Interviewer: Which surface of the target does this binder cover?

Designer: A largely nonpolar stretch of helices on the nucleoid-associated protein YbaB from Micromonosporaceae. The minibinder lays two helices of its own against it. Every structure and outcome here is computed rather than measured, with each change judged by how a model rates the predicted interface.

Interviewer: The target sequence is MKDIDAADEWLQDWTARIDAQAARAAQLAQRVAGLSAHARGDYAAVTVGANGQVVDLRLDDRMYELSPRDLSAEILAVMRSAQASLVDLVAAEVHDTVGSDSSTGQAVLDGFSRRFPTPGPSHG

The starting binder is MSKEELKEALDRYFTKRLVMMLFGKFDGDKGDGSSSTIKSAIKRLKKELKDIVKKFAKKKKKEDDEED

Each step alters the template, the best binder so far. What happens on changing phenylalanine 23 to aspartate?

Designer: It is expected to reduce affinity. The ring lies against the target's Leu28, Ala29, Val32 and Val108, and the variant has no reliable placement. Burying a charge among those nonpolar groups is probably costly.

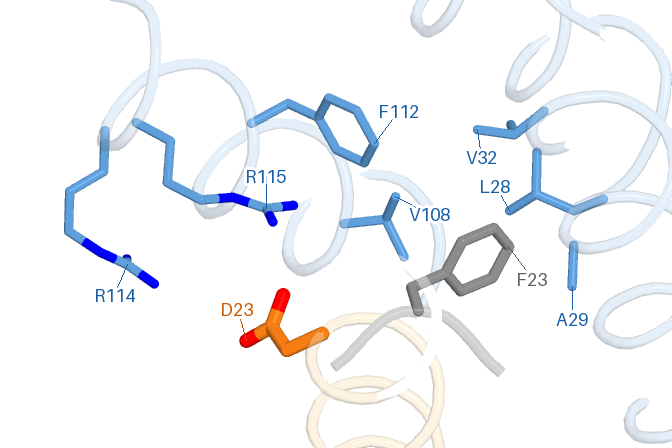
Phenylalanine 23 to aspartate near target Leu28, Val32 and Val108, with the old side chain gray, the new one orange and target residues blue. Dashes in these pictures mark polar contacts in a single prediction; a bond that most other predictions lack is treated as absent in the text.

Interviewer: How about lysine 7 to arginine with phenylalanine 23 to asparagine?

Designer: That too is expected to reduce affinity, and the binding mode becomes uncertain. Binder Lys7 rests on target Trp10, which arginine could plausibly do as well. I suspect the polar amide at 23, though the two effects aren't separated.

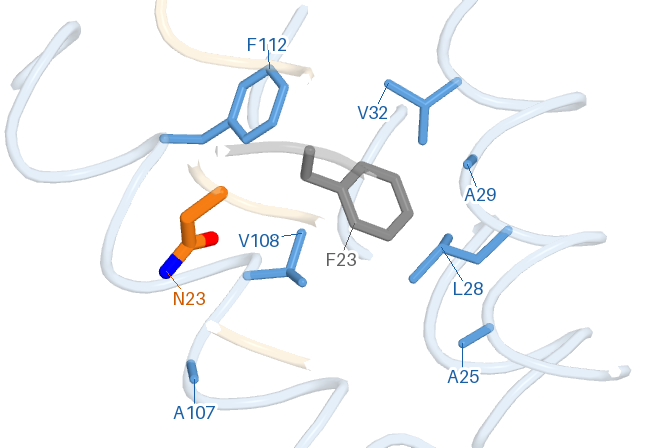
Phenylalanine 23 to asparagine, with target Leu28, Val32 and Val108.

Interviewer: And phenylalanine 23 to isoleucine with lysine 25 to phenylalanine?

Designer: This pair is expected to enhance affinity, and becomes the template. The binder shifts: its Ile23 only grazes target Ala107, while Phe25 covers target Ala29 and Ala33, where lysine had no stable contact. Binder Phe26 also reaches target Leu28. The nonpolar patch seems to be covered in a new way, but neither substitution can take sole credit.

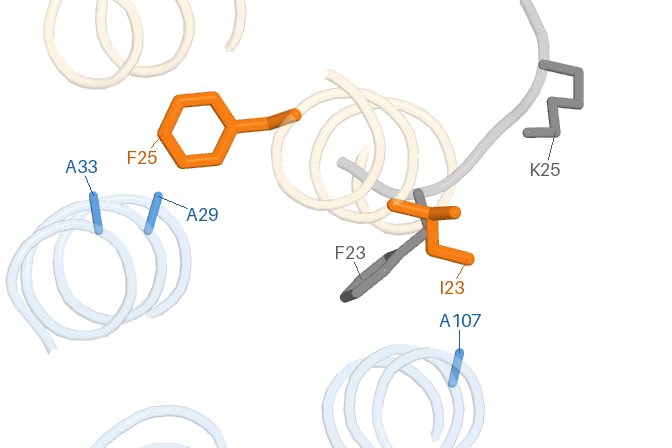
Phenylalanine 23 to isoleucine and lysine 25 to phenylalanine by target Ala29, Ala33 and Ala107, with the old binder overlaid on the new pose.

Interviewer: What comes of valine 19 to leucine with alanine 57 to leucine?

Designer: They are expected to reduce affinity. Binder Val19 sits against target Thr104 and Ala107, while Ala57 has no lasting target contact. Leucine's longer reach may fit poorly at 19, but the model cannot place this variant with confidence.

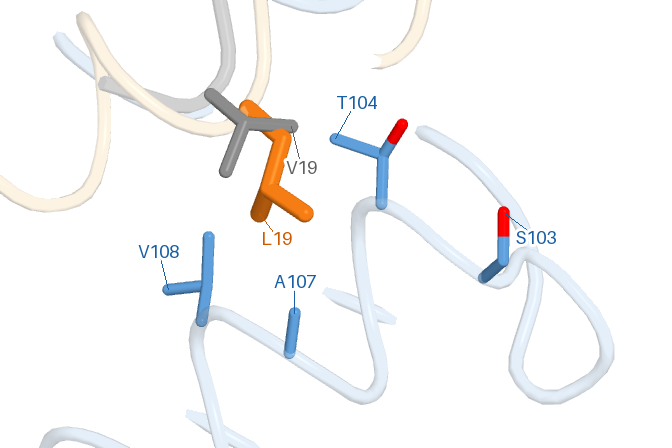
Valine 19 to leucine beside target Thr104 and Ala107.

Interviewer: Take aspartate 11 to leucine with lysine 50 to methionine.

Designer: Affinity is expected to stay about level, so the template stands. Binder Asp11 gives up a hydrogen bond to target Trp14 and a salt bridge to Arg17, and leucine instead leans on both residues and Ile18. Position 50 moves from target Thr15 to Trp14. Nonpolar gains may simply offset polar losses.

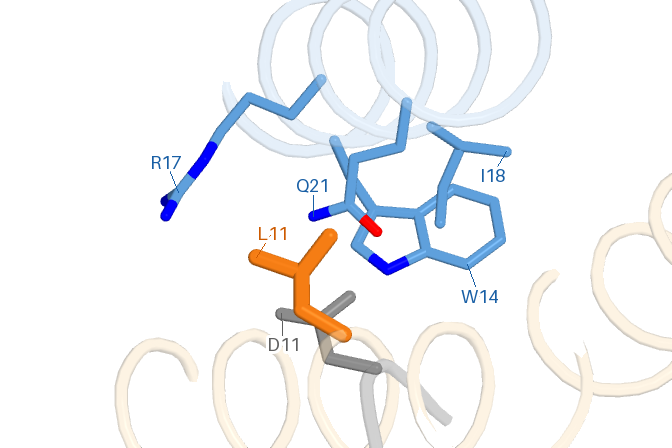
Aspartate 11 to leucine among target Trp14, Arg17 and Ile18.

Interviewer: What about lysine 7 to alanine, isoleucine 23 to leucine and serine 40 to lysine?

Designer: Together they are expected to enhance affinity, and all carry forward. Binder Ala7 still touches target Trp10 but no longer puts a positive charge near target Arg17. Leu23 brushes the target's Ala107, Val108 and Gly111, while position 40 stays off the interface. Relief of repulsion is a plausible contributor.

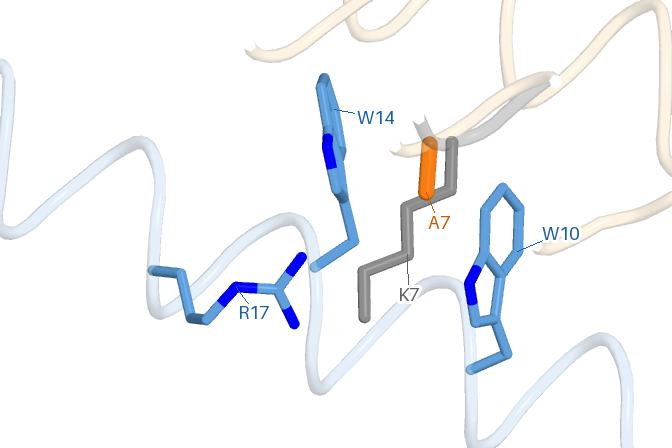
Lysine 7 to alanine, with target Trp10, Trp14 and Arg17.

Interviewer: Suppose we change phenylalanine 14 to arginine and lysine 46 to arginine.

Designer: Expect a large reduction in affinity, with no dependable pose. Binder Phe14 nestles against target Ile18, Gln21 and Ala22, and Lys46 lies along target Ile18 while pairing with Asp19. Arginine preserves the charge at 46, so replacing the ring with a charged group looks the likelier problem.

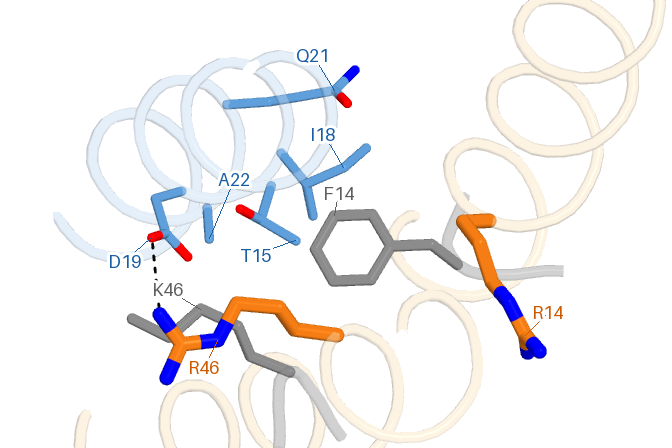
Phenylalanine 14 to arginine and lysine 46 to arginine around target Ile18, Asp19 and Gln21.

Interviewer: How do lysine 3 to serine, phenylalanine 26 to tyrosine and lysine 30 to glutamate fare?

Designer: They are expected to reduce affinity sharply, leaving the complex ill-defined. In the template, Lys3 touches target Trp10 and Lys30 has no steady partner. Phe26 sits among target Ala29, Val32, Val108 and Phe112, where a tyrosine hydroxyl might be buried unpaired. The other substitutions could also contribute.

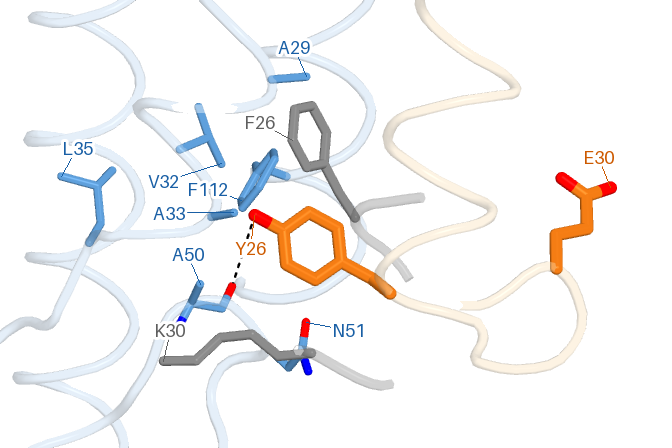
Phenylalanine 26 to tyrosine and lysine 30 to glutamate, with target Val32, Asn51 and Phe112.

Interviewer: And serine 35 to leucine alone?

Designer: It is expected to enhance affinity, and joins the template. Serine only skims target Gln30, whereas leucine settles against both Gln30 and Ala29. Binder Phe26 also regains a contact with target Leu28. The larger nonpolar side chain probably extends the buried surface.

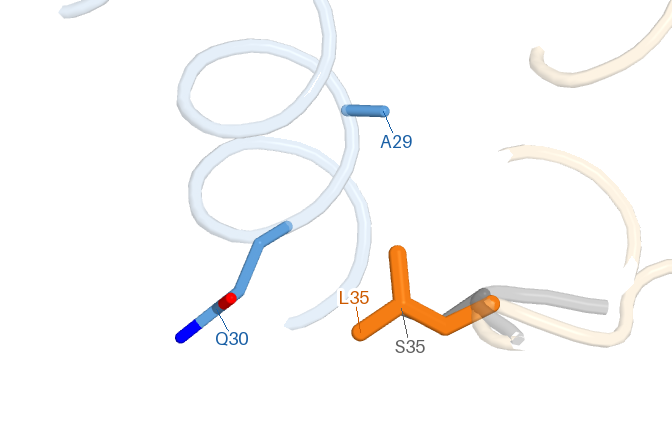
Serine 35 to leucine next to target Ala29 and Gln30.

Interviewer: What follows from phenylalanine 26 to leucine with leucine 49 to phenylalanine?

Designer: A steep drop in affinity is expected. Binder Leu26 keeps target Val32 and Phe112 but loses Leu28, Ala29, Val108 and the backbone hydrogen bond to Arg115. Position 49 touches target Trp14 either way. This suggests leucine underfills the site at 26, although added bulk at 49 may matter too.

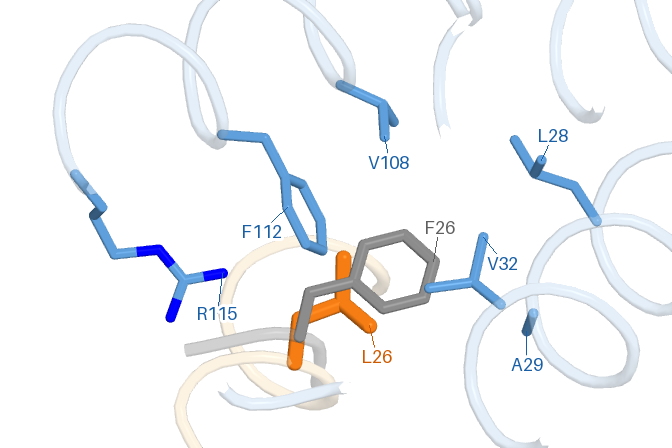
Phenylalanine 26 to leucine amid target Leu28, Val32, Val108 and Phe112.

Interviewer: Consider leucine 10 to phenylalanine with phenylalanine 14 to isoleucine.

Designer: These are expected to reduce affinity greatly, and no trustworthy arrangement emerges. Binder Leu10 contacts target Trp14, where a ring might be crowded. Isoleucine at 14 remains nonpolar but may not span target Ile18, Gln21 and Ala22 as phenylalanine does.

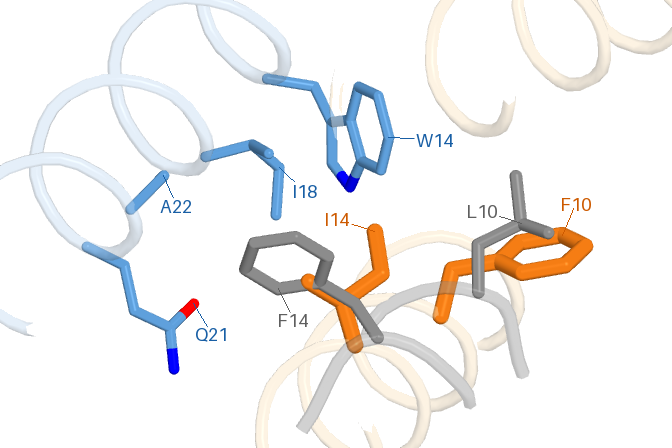
Phenylalanine 14 to isoleucine and leucine 10 to phenylalanine, with target Trp14, Ile18 and Gln21.

Interviewer: What of leucine 35 to asparagine with lysine 50 to phenylalanine?

Designer: The pair is expected to reduce affinity. Neither new side chain holds a target contact. The binder loses Leu35's hold on target Ala29 and Gln30, Lys50's contact with target Thr15 and salt bridge to Asp19, and Lys39's hydrogen bond to target Gln30. Either substitution could be responsible.

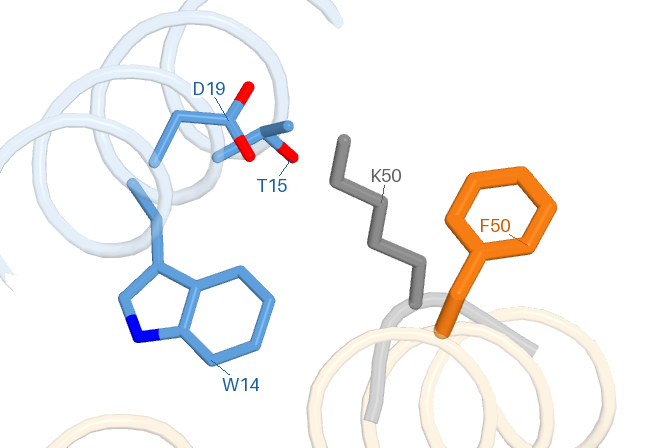
Lysine 50 to phenylalanine near target Trp14, Thr15 and Asp19.

Interviewer: Now phenylalanine 25 to serine, isoleucine 42 to aspartate and lysine 46 to histidine?

Designer: Affinity is expected to fall a long way, and the binder's position becomes doubtful. Its Phe25 and Ile42 cover the target's Ala22, Ala25, Ala26, Ala29 and Ala33, whose methyl groups offer polar side chains little. Histidine, shorter and mostly neutral, is also unlikely to keep Lys46's salt bridge to target Asp19.

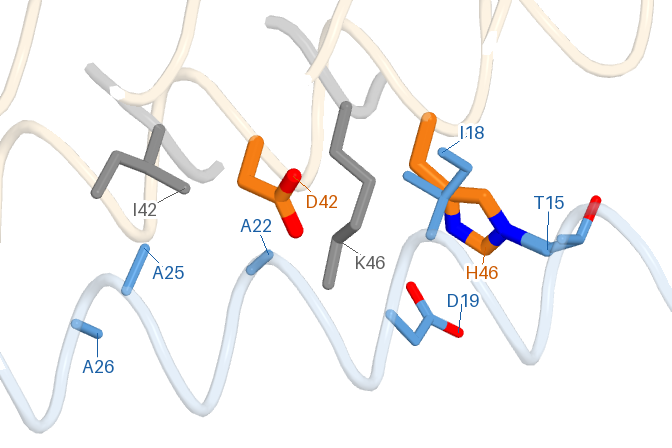
Lysine 46 to histidine and isoleucine 42 to aspartate along target Asp19, Ala22, Ala25 and Ala26.

Interviewer: Where do aspartate 11 to serine and leucine 49 to isoleucine lead?

Designer: They are expected to enhance affinity, giving a new template. Binder Ser11 keeps the hydrogen bond to target Trp14 without the salt bridge to Arg17, and Ile49 touches target Ile18 as well as Trp14. Binder Thr15 and Leu18 gain contacts with target Gln21. A closer fit may outweigh the lost charge pair.

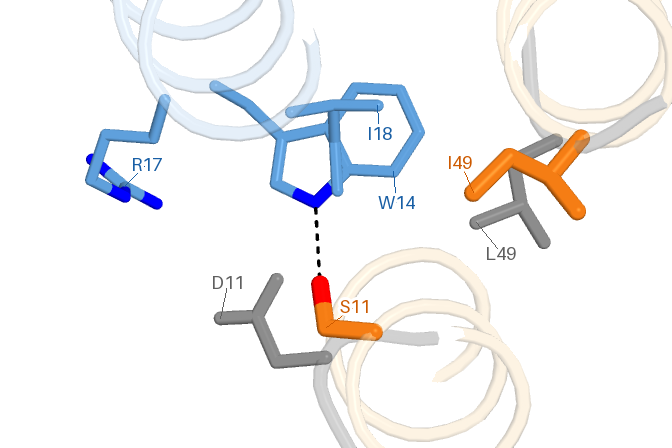
Aspartate 11 to serine and leucine 49 to isoleucine, with target Trp14, Arg17 and Ile18.

Interviewer: What does phenylalanine 14 to valine do by itself?

Designer: It is expected to reduce affinity substantially. Valine reaches target Ile18 but not Gln21 or Ala22. On the other binder helix, Lys39 lets go of target Gln30 and Ile42 of target Ala25. As a lone substitution, it suggests the ring helps seat both helices.

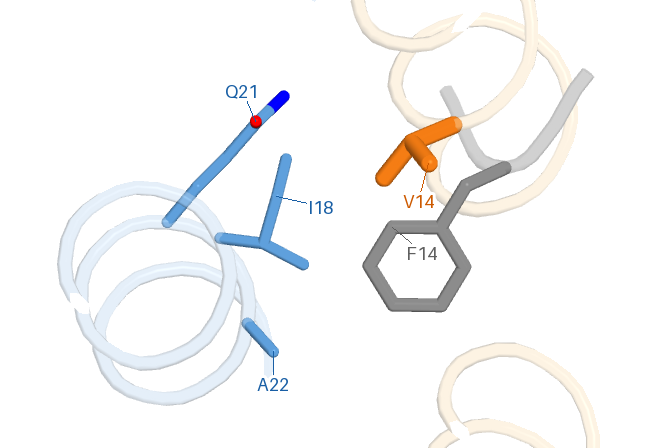
Phenylalanine 14 to valine facing target Ile18, Gln21 and Ala22.

Interviewer: And phenylalanine 14 to valine together with leucine 18 to isoleucine?

Designer: Again, a large reduction in affinity is expected. Binder Val14 touches target Trp14 and Ile18, while the binder's new Ile18 keeps target Gln21 and trades Ala25 for Ala22. The same second-helix contacts disappear, so isoleucine apparently cannot make up for the missing ring.

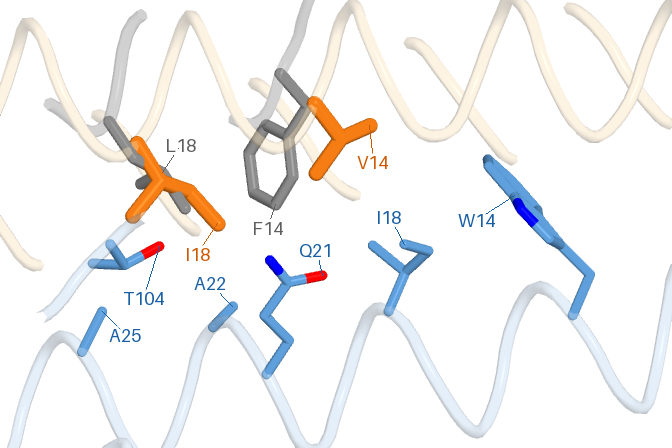
Phenylalanine 14 to valine and leucine 18 to isoleucine by target Trp14, Ile18, Gln21 and Ala22.

Interviewer: How about phenylalanine 25 to glutamine, phenylalanine 26 to valine and isoleucine 42 to serine?

Designer: This set is expected to reduce affinity severely, with no convincing docking. All three original side chains cover nonpolar target surface, from Ala22 to Ala33 and across to Val108 and Phe112. Smaller or more polar replacements probably leave much of it exposed.

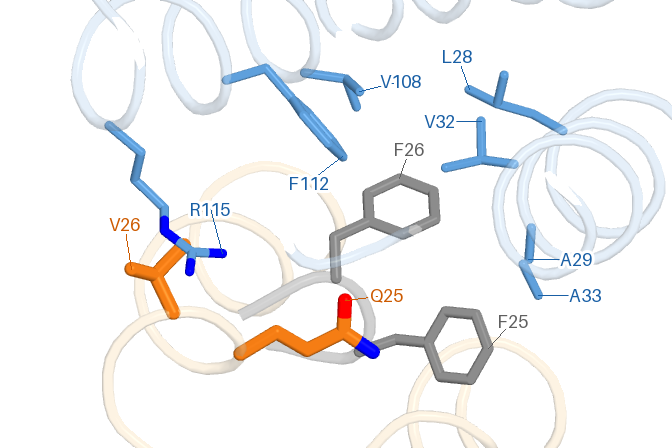
Phenylalanine 26 to valine and phenylalanine 25 to glutamine near target Ala29, Val32 and Phe112, with the variant overlaid on the earlier pose.

Interviewer: What about valine 19 to isoleucine with isoleucine 38 to valine?

Designer: Little change in affinity is expected, and the template stays. Binder Ile19 meets target Thr104 and Ala107 just as valine does, while the shorter Val38 makes only glancing contact with target Ala29. Both substitutions preserve a branched, nonpolar shape, which may be why they are tolerated.

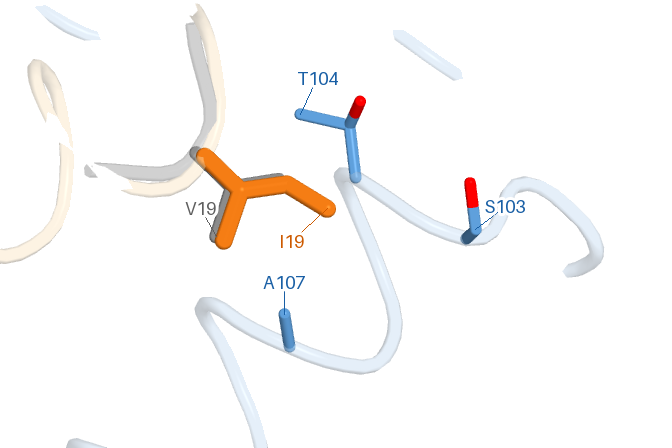
Valine 19 to isoleucine beside target Ser103, Thr104 and Ala107.

Interviewer: And glutamate 4 to tryptophan with serine 11 to valine?

Designer: They are expected to reduce affinity markedly, and the pose is unresolved. Binder Glu4 lies against target Trp10, where tryptophan may be too bulky. Valine cannot make Ser11's hydrogen bond to target Trp14, but leucine at 11 was tolerated in an earlier pair, so that loss is an incomplete explanation.

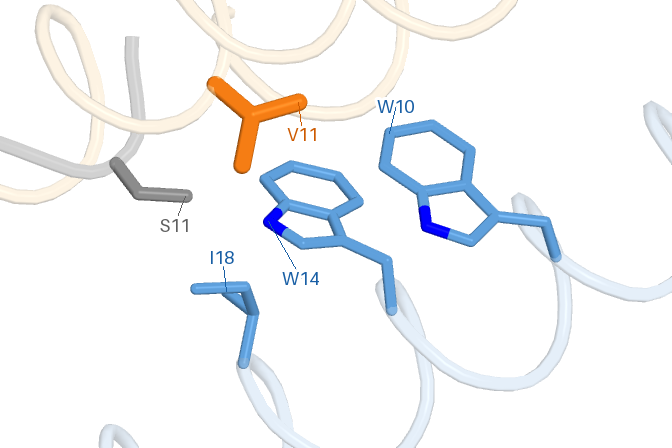
Serine 11 to valine, with target Trp10, Trp14 and Ile18.

Interviewer: Which design comes out best overall?

Designer: The template from step 14, which carries Ala7, Ser11, Leu23, Phe25, Leu35, Lys40 and Ile49. Its interface is confidently modelled, and its expected affinity is far above that of the start.

Its sequence is MSKEELAEALSRYFTKRLVMMLLGFFDGDKGDGSLSTIKKAIKRLKKEIKDIVKKFAKKKKKEDDEED

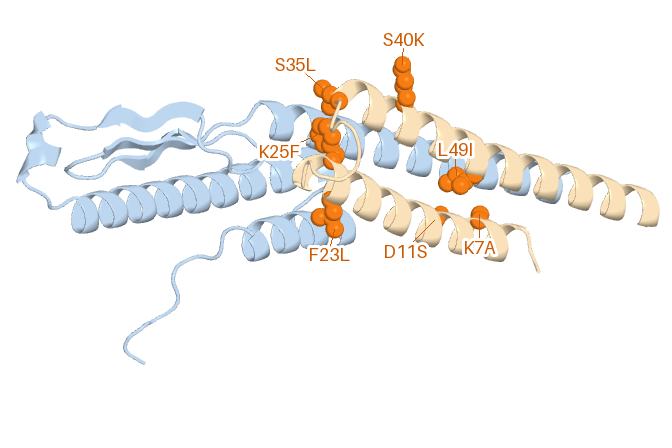
The whole final complex, with the target pale blue, the binder pale orange and side chains that differ from the start as orange spheres.

Interviewer: So what does this target want from a binder?

Designer: The predictions favor broad nonpolar coverage built around phenylalanines. Binder Phe14 against target Ile18, Gln21 and Ala22 has the most direct support. Phe26 fills the patch formed by target Leu28, Val32, Val108 and Phe112, and Phe25 covers target Ala29 and Ala33, though both were changed only alongside other positions. Around them, binder Leu18, Leu22, Leu35 and Ile42 supply aliphatic cover for the alanine-rich helix, with valine or isoleucine at 19 facing target Thr104 and Ala107.

Near the target's tryptophans, the favored design has small residues at 7 and 11 and isoleucine at 49. Its polar groups have specific partners: Lys46 and Lys50 with target Asp19, Asp27 with target Arg115, Thr15 with target Gln21 and Lys39 with target Gln30. The predictions argue against shrinking the rings at 14 and 26, placing charged or polar side chains on the nonpolar patches and, more tentatively, leaving a positive charge beside target Arg17.